# Fitting a nanobody to an FCP1 homology domain

How does a binder grip a surface made largely of loops, where nonpolar rings lie among exposed backbone and charges of both signs? Covering the nonpolar parts is usually rewarding, but any polar group stripped of water needs a new partner. That was the problem facing a 116-residue nanobody on a bacterial FCP1 homology domain-containing protein.

Target sequence: MTTLRMSTLPKTWVLDVDGTIVVHNGHLRPVGDELLPGVKEFFASLPPQDVVVLLTARKKEIGPRLEAFLTDHHIRFDTILYGMPAGERILVNDCKPSGLPTAFAINKKRDEPLSIHVVRDETL

Starting nanobody: QLQLVESGGGLVQAGGSMRLSCAASGSILTYIVGWHRQAPGKQRELVAAITGEVTYYDDSVKGRFTISRDNTKNTVYLQMNSLKVEDTAVYYCARRLGRLSPVTYWGQGTQVTVSS

The two are predicted to dock like this:
Amino acid sequence: MTTLRMSTLPKTWVLDVDGTIVVHNGHLRPVGDELLPGVKEFFASLPPQDVVVLLTARKKEIGPRLEAFLTDHHIRFDTILYGMPAGERILVNDCKPSGLPTAFAINKKRDEPLSIHVVRDETL
Amino acid sequence: QLQLVESGGGLVQAGGSMRLSCAASGSILTYIVGWHRQAPGKQRELVAAITGEVTYYDDSVKGRFTISRDNTKNTVYLQMNSLKVEDTAVYYCARRLGRLSPVTYWGQGTQVTVSS
């Protein structure tokens, strides 16, 4: 379980697809994609005001299958960026004047359960 | 084609209560469902929204309004208590996939009139 203590303001979630929300390369399996453990619970916990961006190395040509799968399994998203390069994904954001961090990165192990808990702290 | 049908509006005295319903002809489980209102001469504004069991409320209605859903009926409710004259508006149900997605369907609206 990864616990993040954050402000109460709406979040922008940037999530990987393969190995993070679905079994890595599940689209290449005869049975197709499968959600990882914890994913349904995570998405059910997201407030309506949060934004969800998915990043994937999958090509846009096979995107409709992924989008249908996600919708059928009640995984909401605002957009999916296809064809992402294989290298690192880097987030840069400015801090609050107080020094409060505004950028977070999590290196989750491939195909392990998605387990992130957000504690919203009104003092931040 | 998805249909959203609002019901439950009408005339009510200030301090009273009213329950609005938004019945969907298809699944709303994946979607953000929201109640919006438009008072005469004003812009349409979001009042409350729900995804799963997580809710959002505008500050003007917190503590007085409760949004909820019944998945077996594909219906979202807005319970409005301690109504004020300022709550007078046409109330619309709306559905969208994500916060930044266009509203894919608006209901036709139901009038709520709060008299003093």

All structures and effects here were computed, by predicting each complex and assessing its interface, rather than measured. Each variant was built from and compared with the reference, the best design so far. Mutations always belong to the binder, and numbering runs sequentially along each chain, without an antibody scheme.

## 1. Tyr56Leu and Gly98Glu

Tyr56 in CDR2 rested against target Pro48 and Gln49, while Gly98 in CDR3 grazed target Arg76, Phe77 and Asp78. There was reason to expect much weaker binding from this pair.

No reliable complex emerged. Glutamate may have been repelled by target Asp78, but the two mutations were not separated.

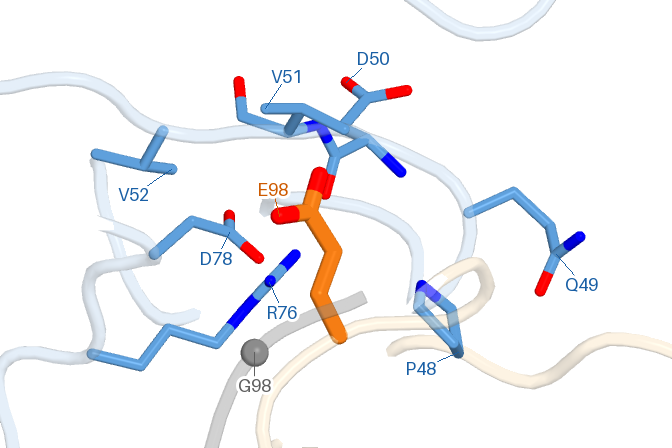
Gly98Glu laid onto the reference pose near target Arg76 and Asp78, with the old residue gray, the new one orange and the target's residues blue. Throughout, dashed lines are the polar contacts of just the one model drawn; the description keeps to bonds found in a majority of the models.

## 2. Thr51Ile

Thr51 in CDR2 hydrogen-bonded to the backbone of target Leu46 and touched target Pro48. Thr51Ile was flagged for a large predicted affinity loss.

The binder could not be placed with confidence. Isoleucine is bulkier and has no hydroxyl, probably a poor match so close to the target's backbone.

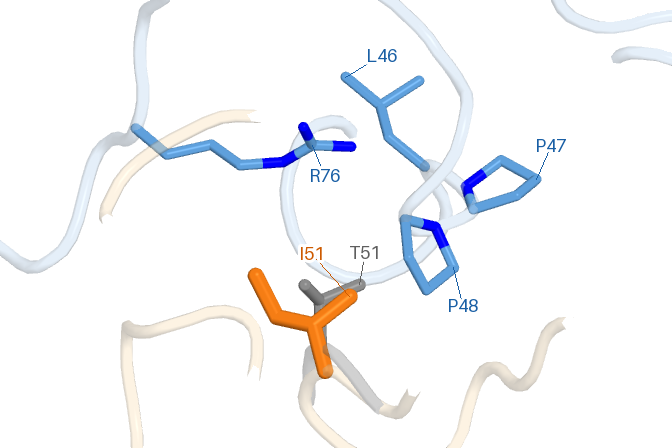
Thr51Ile beside target Leu46, Pro47 and Pro48.

## 3. Ile32Asp

Ile32 in CDR1 lay against target Pro48 and Arg76. The computed call on Ile32Asp was strongly unfavorable for binding.

The model found no convincing arrangement. Despite the nearby arginine, burying a carboxylate against a proline ring was probably too costly.

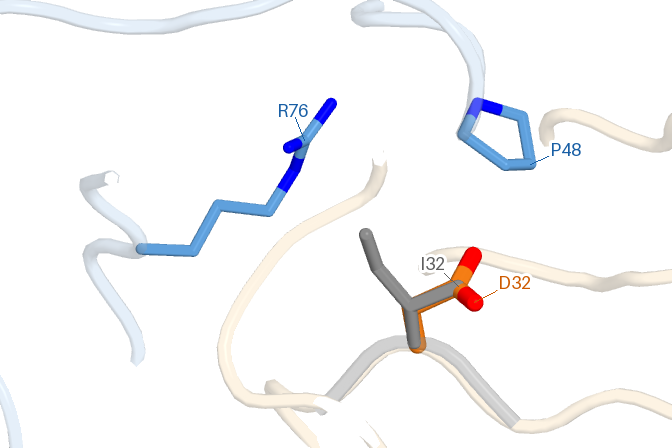
Ile32Asp laid onto the reference pose, with target Pro48 and Arg76.

## 4. Gly52Phe and Gly98Ser

Gly52 in CDR2 had no consistent partner, and Gly98 only skimmed target Arg76 through Asp78. With both mutations, the target was predicted to find the nanobody a far tighter partner, and this became the reference.

Phe52 settled on target Ala44, while Ser98 hydrogen-bonded to target Arg76 and Asp78. Either or both could explain the gain. Meanwhile, binder Leu29 left target His74, and binder Thr30 lost its hydrogen bonds to target Thr71 and His74.

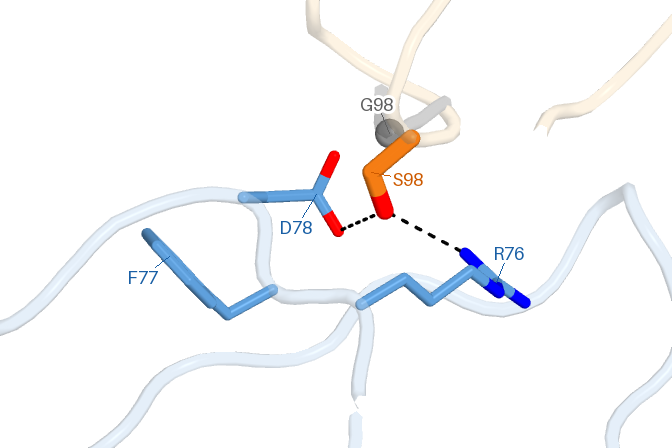
Gly98Ser with target Arg76, Phe77 and Asp78.

## 5. Val54Thr and Thr55Ser

In CDR2, Val54 covered target Ser45 through Pro48, while Thr55 scarcely reached that proline. Together, the mutations impaired predicted binding.

Thr54 hydrogen-bonded to the backbone of target Leu46 but lost target Pro47 and Pro48. Ser55 stayed peripheral, and binder Glu53 picked up target Ala44. Lost proline packing was a plausible cause, though neither mutation was tried alone.

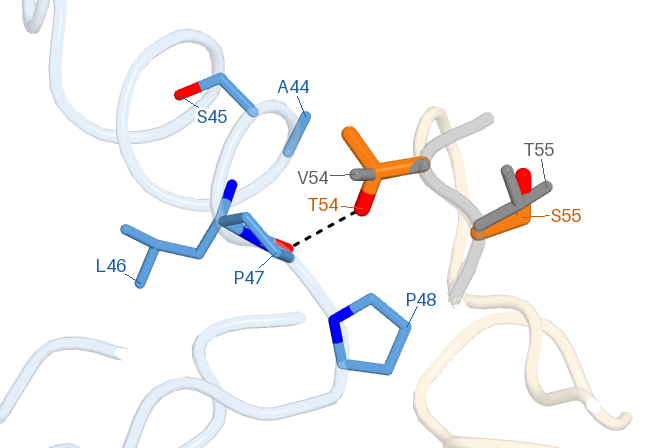
Val54Thr and Thr55Ser along target Ala44 through Pro48.

## 6. Phe52Gly

This reversion removed the ring resting on target Ala44 while keeping binder Ser98. Its modelled effect on binding was detrimental.

Glycine made no lasting contact, suggesting that phenylalanine's nonpolar packing contributed, at least in this background.

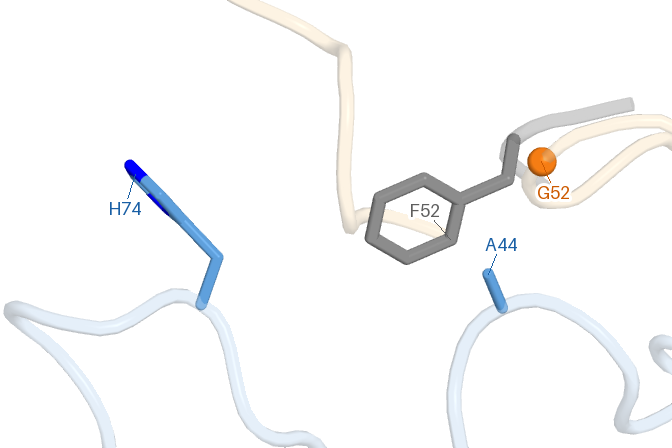
Phe52Gly with target Ala44 and His74.

## 7. Ser101Arg

Ser101 in CDR3 made only glancing contact with target Phe77 and Asp78. There was reason to expect stronger binding from Ser101Arg, and it was carried forward.

Arginine packed against both residues and hydrogen-bonded to the backbone of target Phe77. A long, positive side chain likely suited the neighborhood of the acidic aspartate.

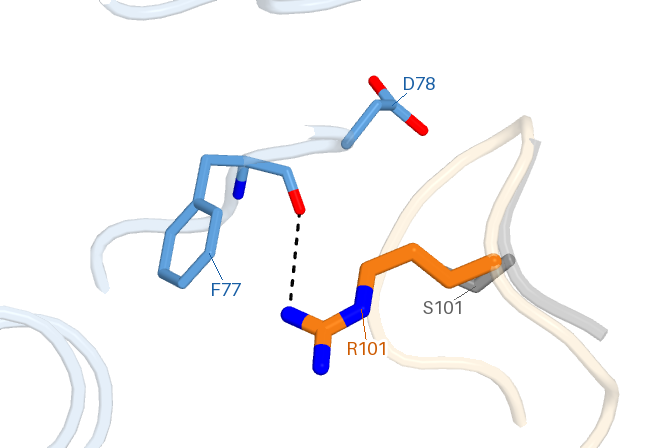
Ser101Arg beside target Phe77 and Asp78.

## 8. Arg101Lys

Lysine replaced the arginine that engaged target Phe77 and Asp78. The prediction flagged little change in affinity, and the reference kept arginine.

Lys101 retained only the packing on target Asp78, while binder Thr30 regained its hydrogen bond to target His74. Reach and charge may therefore have mattered more than arginine's bond to the backbone.

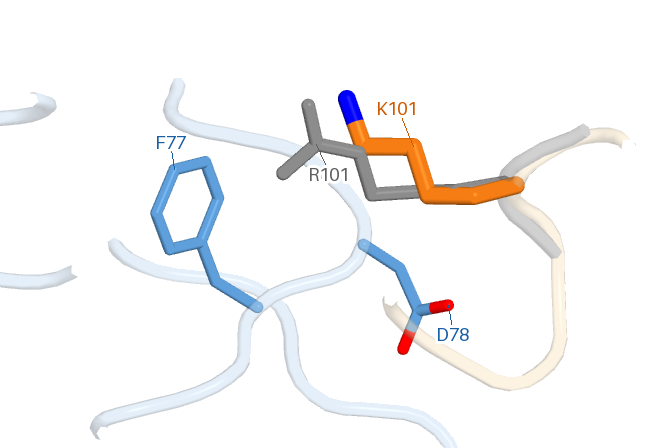
Arg101Lys beside target Phe77 and Asp78.

## 9. Val54Tyr

Val54 now sat against target Ser45, Pro47 and Pro48. When Val54Tyr was evaluated for binding, the computed verdict was unfavorable.

Tyrosine kept the first two contacts but lost target Pro48, although binder Thr30 bonded to target His74. The large ring probably followed this loop less closely than compact valine.

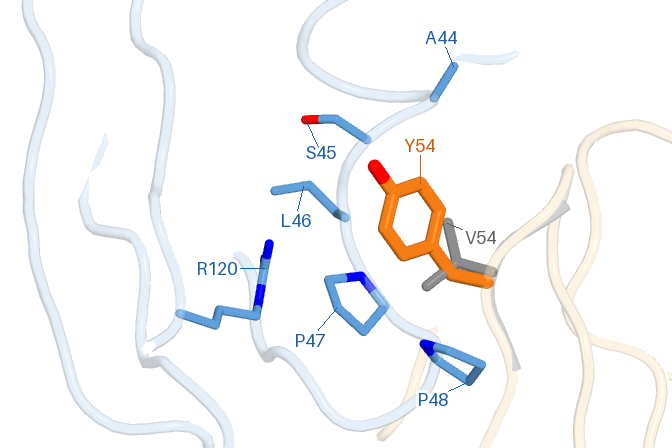
Val54Tyr near target Ser45, Pro47 and Pro48.

## 10. Tyr56Ser

Tyr56 leaned on target Pro48 and Gln49. With serine there, the target was expected to find the nanobody an essentially unchanged partner, and tyrosine stayed.

Serine hardly reached either residue, and binder Thr30 again bonded to target His74. The ring appeared dispensable, which cast suspicion on Gly98Glu in the first variant without clearing Tyr56Leu.

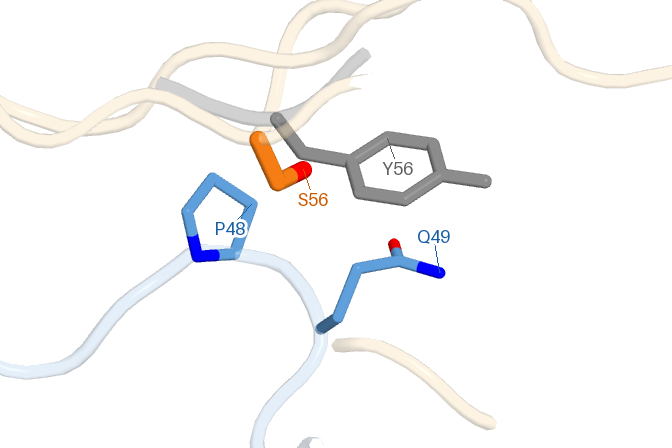
Tyr56Ser with target Pro48 and Gln49.

## 11. Arg101Ala

Arg101 lay along target Phe77 and Asp78, bonding to the former's backbone. Introducing alanine weakened modelled binding.

Ala101 merely brushed target Asp78, and binder Ser98 lost its hydrogen bond to target Arg76. Alongside serine and lysine, this result suggested a preference for a long, positive side chain.

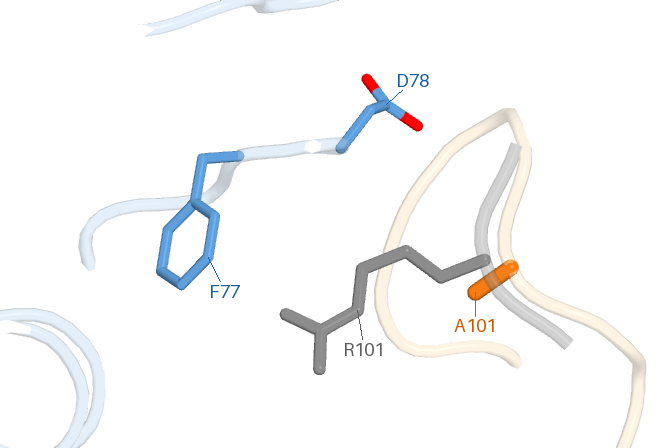
Arg101Ala beside target Phe77 and Asp78.

## 12. Thr51Ser and Phe52Gly

Thr51 touched target Pro48, and Phe52 covered target Ala44. The pair's predicted effect on binding was roughly neutral, and neither mutation was kept.

Ser51 held the proline contact, while Gly52 grazed the alanine. Since Phe52Gly alone had hurt earlier, serine or the intervening addition of binder Arg101 may have compensated. The contacts did not settle this.

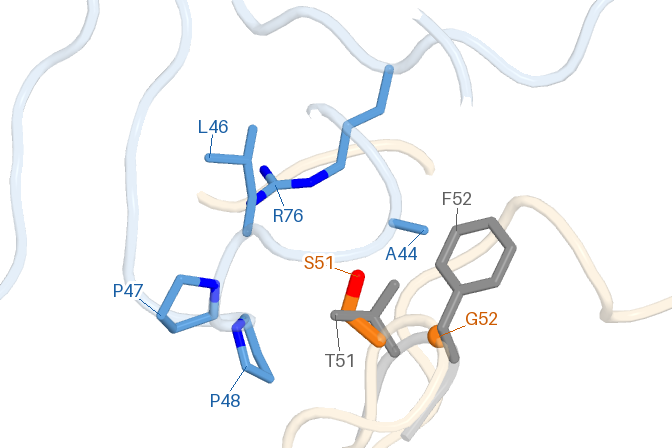
Thr51Ser and Phe52Gly near target Ala44, Leu46 and Pro48.

## 13. Ile32Val

Ile32 spanned target Pro48 and Arg76, and valine shortened it by one carbon. There was reason to expect neither stronger nor weaker binding, so isoleucine remained.

Val32 kept only the proline contact. A compact, branched hydrocarbon on that ring was apparently enough.

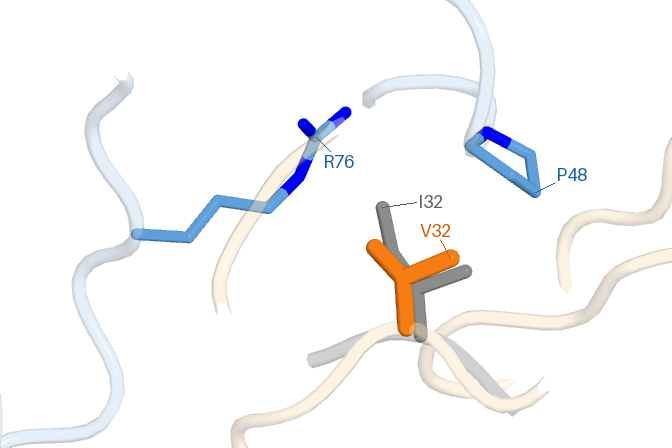
Ile32Val with target Pro48 and Arg76.

## 14. Ile32Phe

An aromatic ring replaced the same isoleucine against target Pro48 and Arg76. The model flagged a large possible loss of affinity.

Phe32 touched only the proline, just as valine had, so the contacts alone did not explain the difference. The ring was probably too bulky for the space.

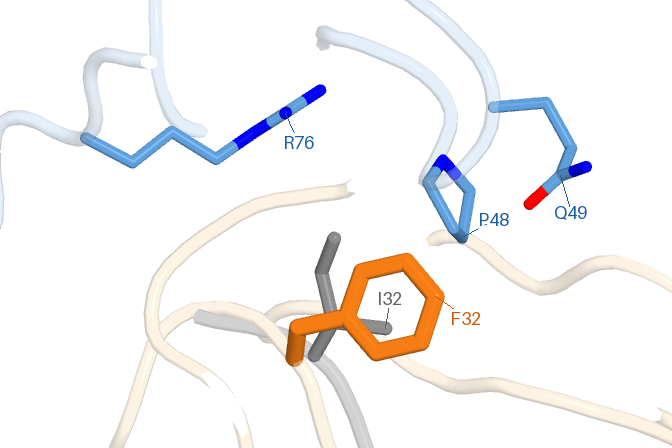
Ile32Phe with target Pro48, Gln49 and Arg76.

## 15. Arg99Glu

Arg99 in CDR3 packed against target Gln49 and Val51 and hydrogen-bonded to the glutamine's backbone, while its own backbone bonded to target Asp78. The computed call on reversing its charge was strongly unfavorable for binding.

No dependable pose resulted. Glutamate's side chain cannot donate arginine's hydrogen bonds, and it may also have been repelled by target Asp50 and Asp78.

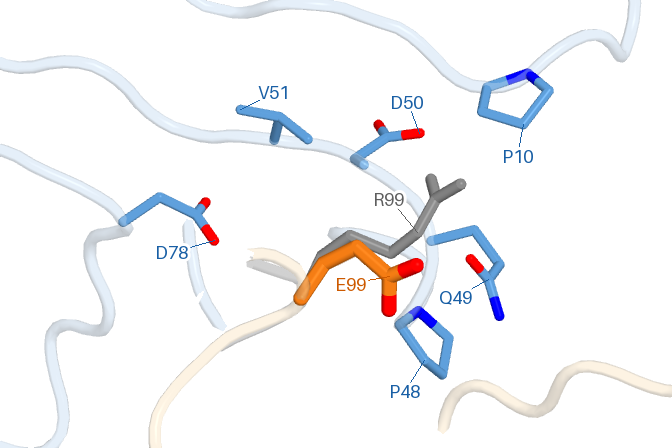
Arg99Glu among target Gln49, Asp50, Val51 and Asp78.

## 16. Ile32Leu and Val54Tyr

Ile32 contacted target Pro48 and Arg76, and Val54 contacted target Ser45, Pro47 and Pro48. With both replaced, the target was predicted to find the nanobody a much looser partner.

Leu32 kept both contacts, but Tyr54 retained only target Pro47. Binder Glu53 took over from Phe52 against target Ala44. The loss exceeded that of Val54Tyr alone, hinting that leucine's different branching added a cost in this combination.

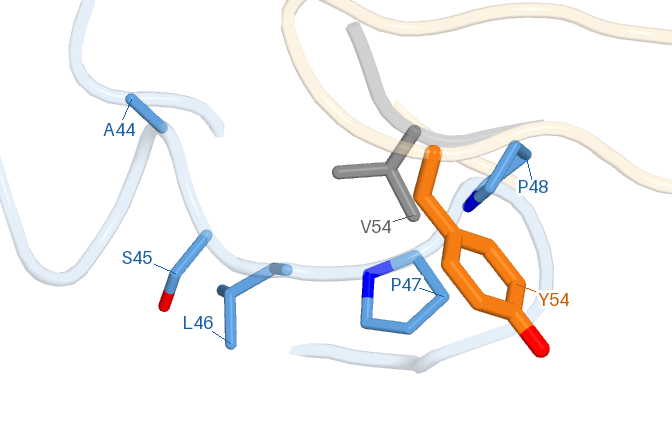
Val54Tyr along target Ala44 through Pro48.

## 17. Ile50Leu

Ile50 in CDR2 was only just within reach of target Pro48. Introducing leucine had no appreciable effect on predicted binding, and the reference stood.

Leucine was equally peripheral, so exchanging similar hydrocarbons probably changed little for the target.

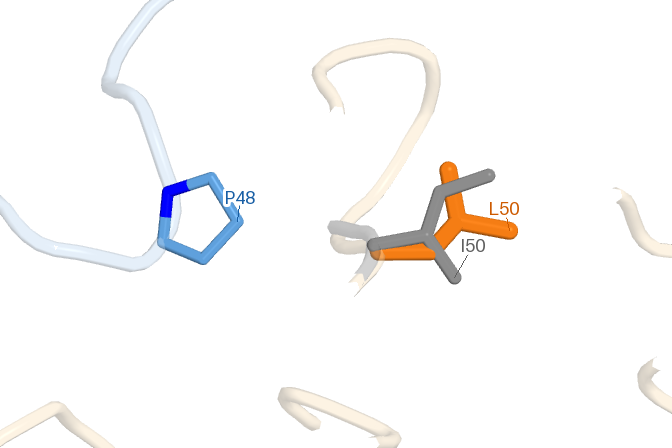
Ile50Leu near target Pro48.

## 18. Ile50Arg

The same isoleucine, at the fringe of target Pro48, was exchanged for arginine. The computed effect on binding was detrimental.

Arg50 gained no firm contact, and binder Phe52 came off target Ala44. A long, charged residue may have disturbed the shape of CDR2.

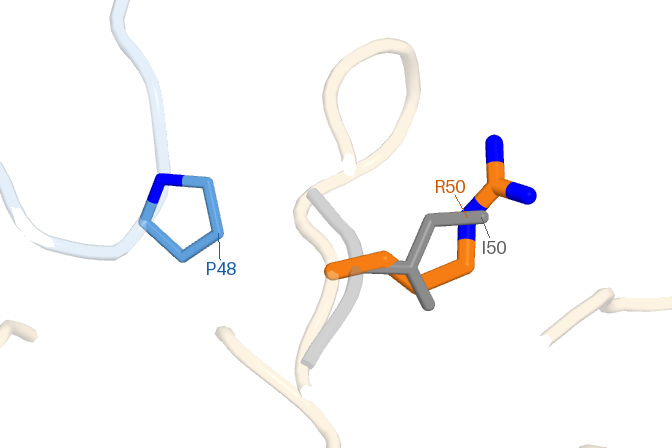
Ile50Arg near target Pro48.

## 19. Thr30Gly

Thr30 in CDR1 had no persistent target contact in the reference. There was reason to expect stronger binding from Thr30Gly, and it was kept.

Glycine only brushed target His74 and Arg76, but binder Leu29 now packed on that histidine and hydrogen-bonded to it through its own backbone. Binder Leu97 also gained contact with target Phe77. Glycine's backbone freedom likely let CDR1 settle closer.

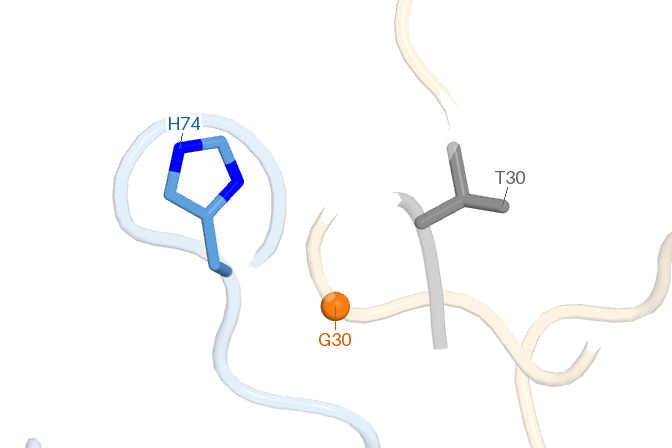
Thr30Gly near target His74.

## What this target wants from a binder

The best design combined Thr30Gly, Gly52Phe, Gly98Ser and Ser101Arg. It ranked far above the start, with a confidently predicted interface.

Final sequence: QLQLVESGGGLVQAGGSMRLSCAASGSILGYIVGWHRQAPGKQRELVAAITFEVTYYDDSVKGRFTISRDNTKNTVYLQMNSLKVEDTAVYYCARRLSRLRPVTYWGQGTQVTVSS

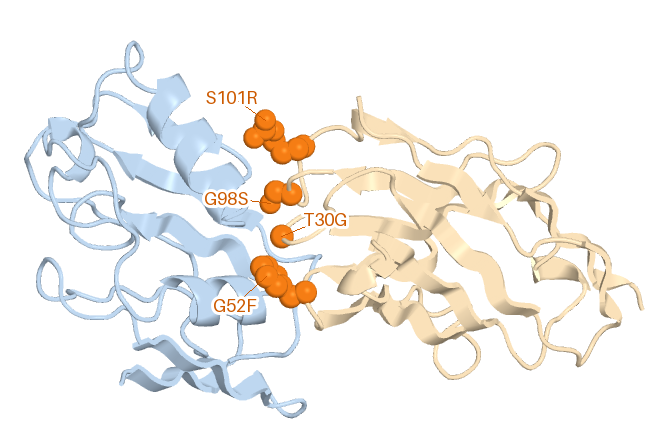
The final complex, with the target pale blue, the binder pale orange and side chains that differ from the start as orange spheres.

Around target Pro48, the predictions favored compact binder side chains: isoleucine or valine at 32, threonine or possibly serine at 51, and valine at 54. Extra bulk at any of these fared poorly, as did aspartate at 32 and arginine at 50. Binder Phe52 on target Ala44 helped in at least one background, whereas binder position 56 did not need its ring.

Around target Asp78, they favored hydrogen-bond donors and positive charge in CDR3: serine at 98, arginine at 99, and arginine or lysine at 101, with binder Leu97 and Leu100 supplying nonpolar packing. Both variants that put glutamate in this loop fared very poorly.

Near target His74, they favored glycine at binder position 30, apparently leaving its neighbor Leu29 free to make the contact.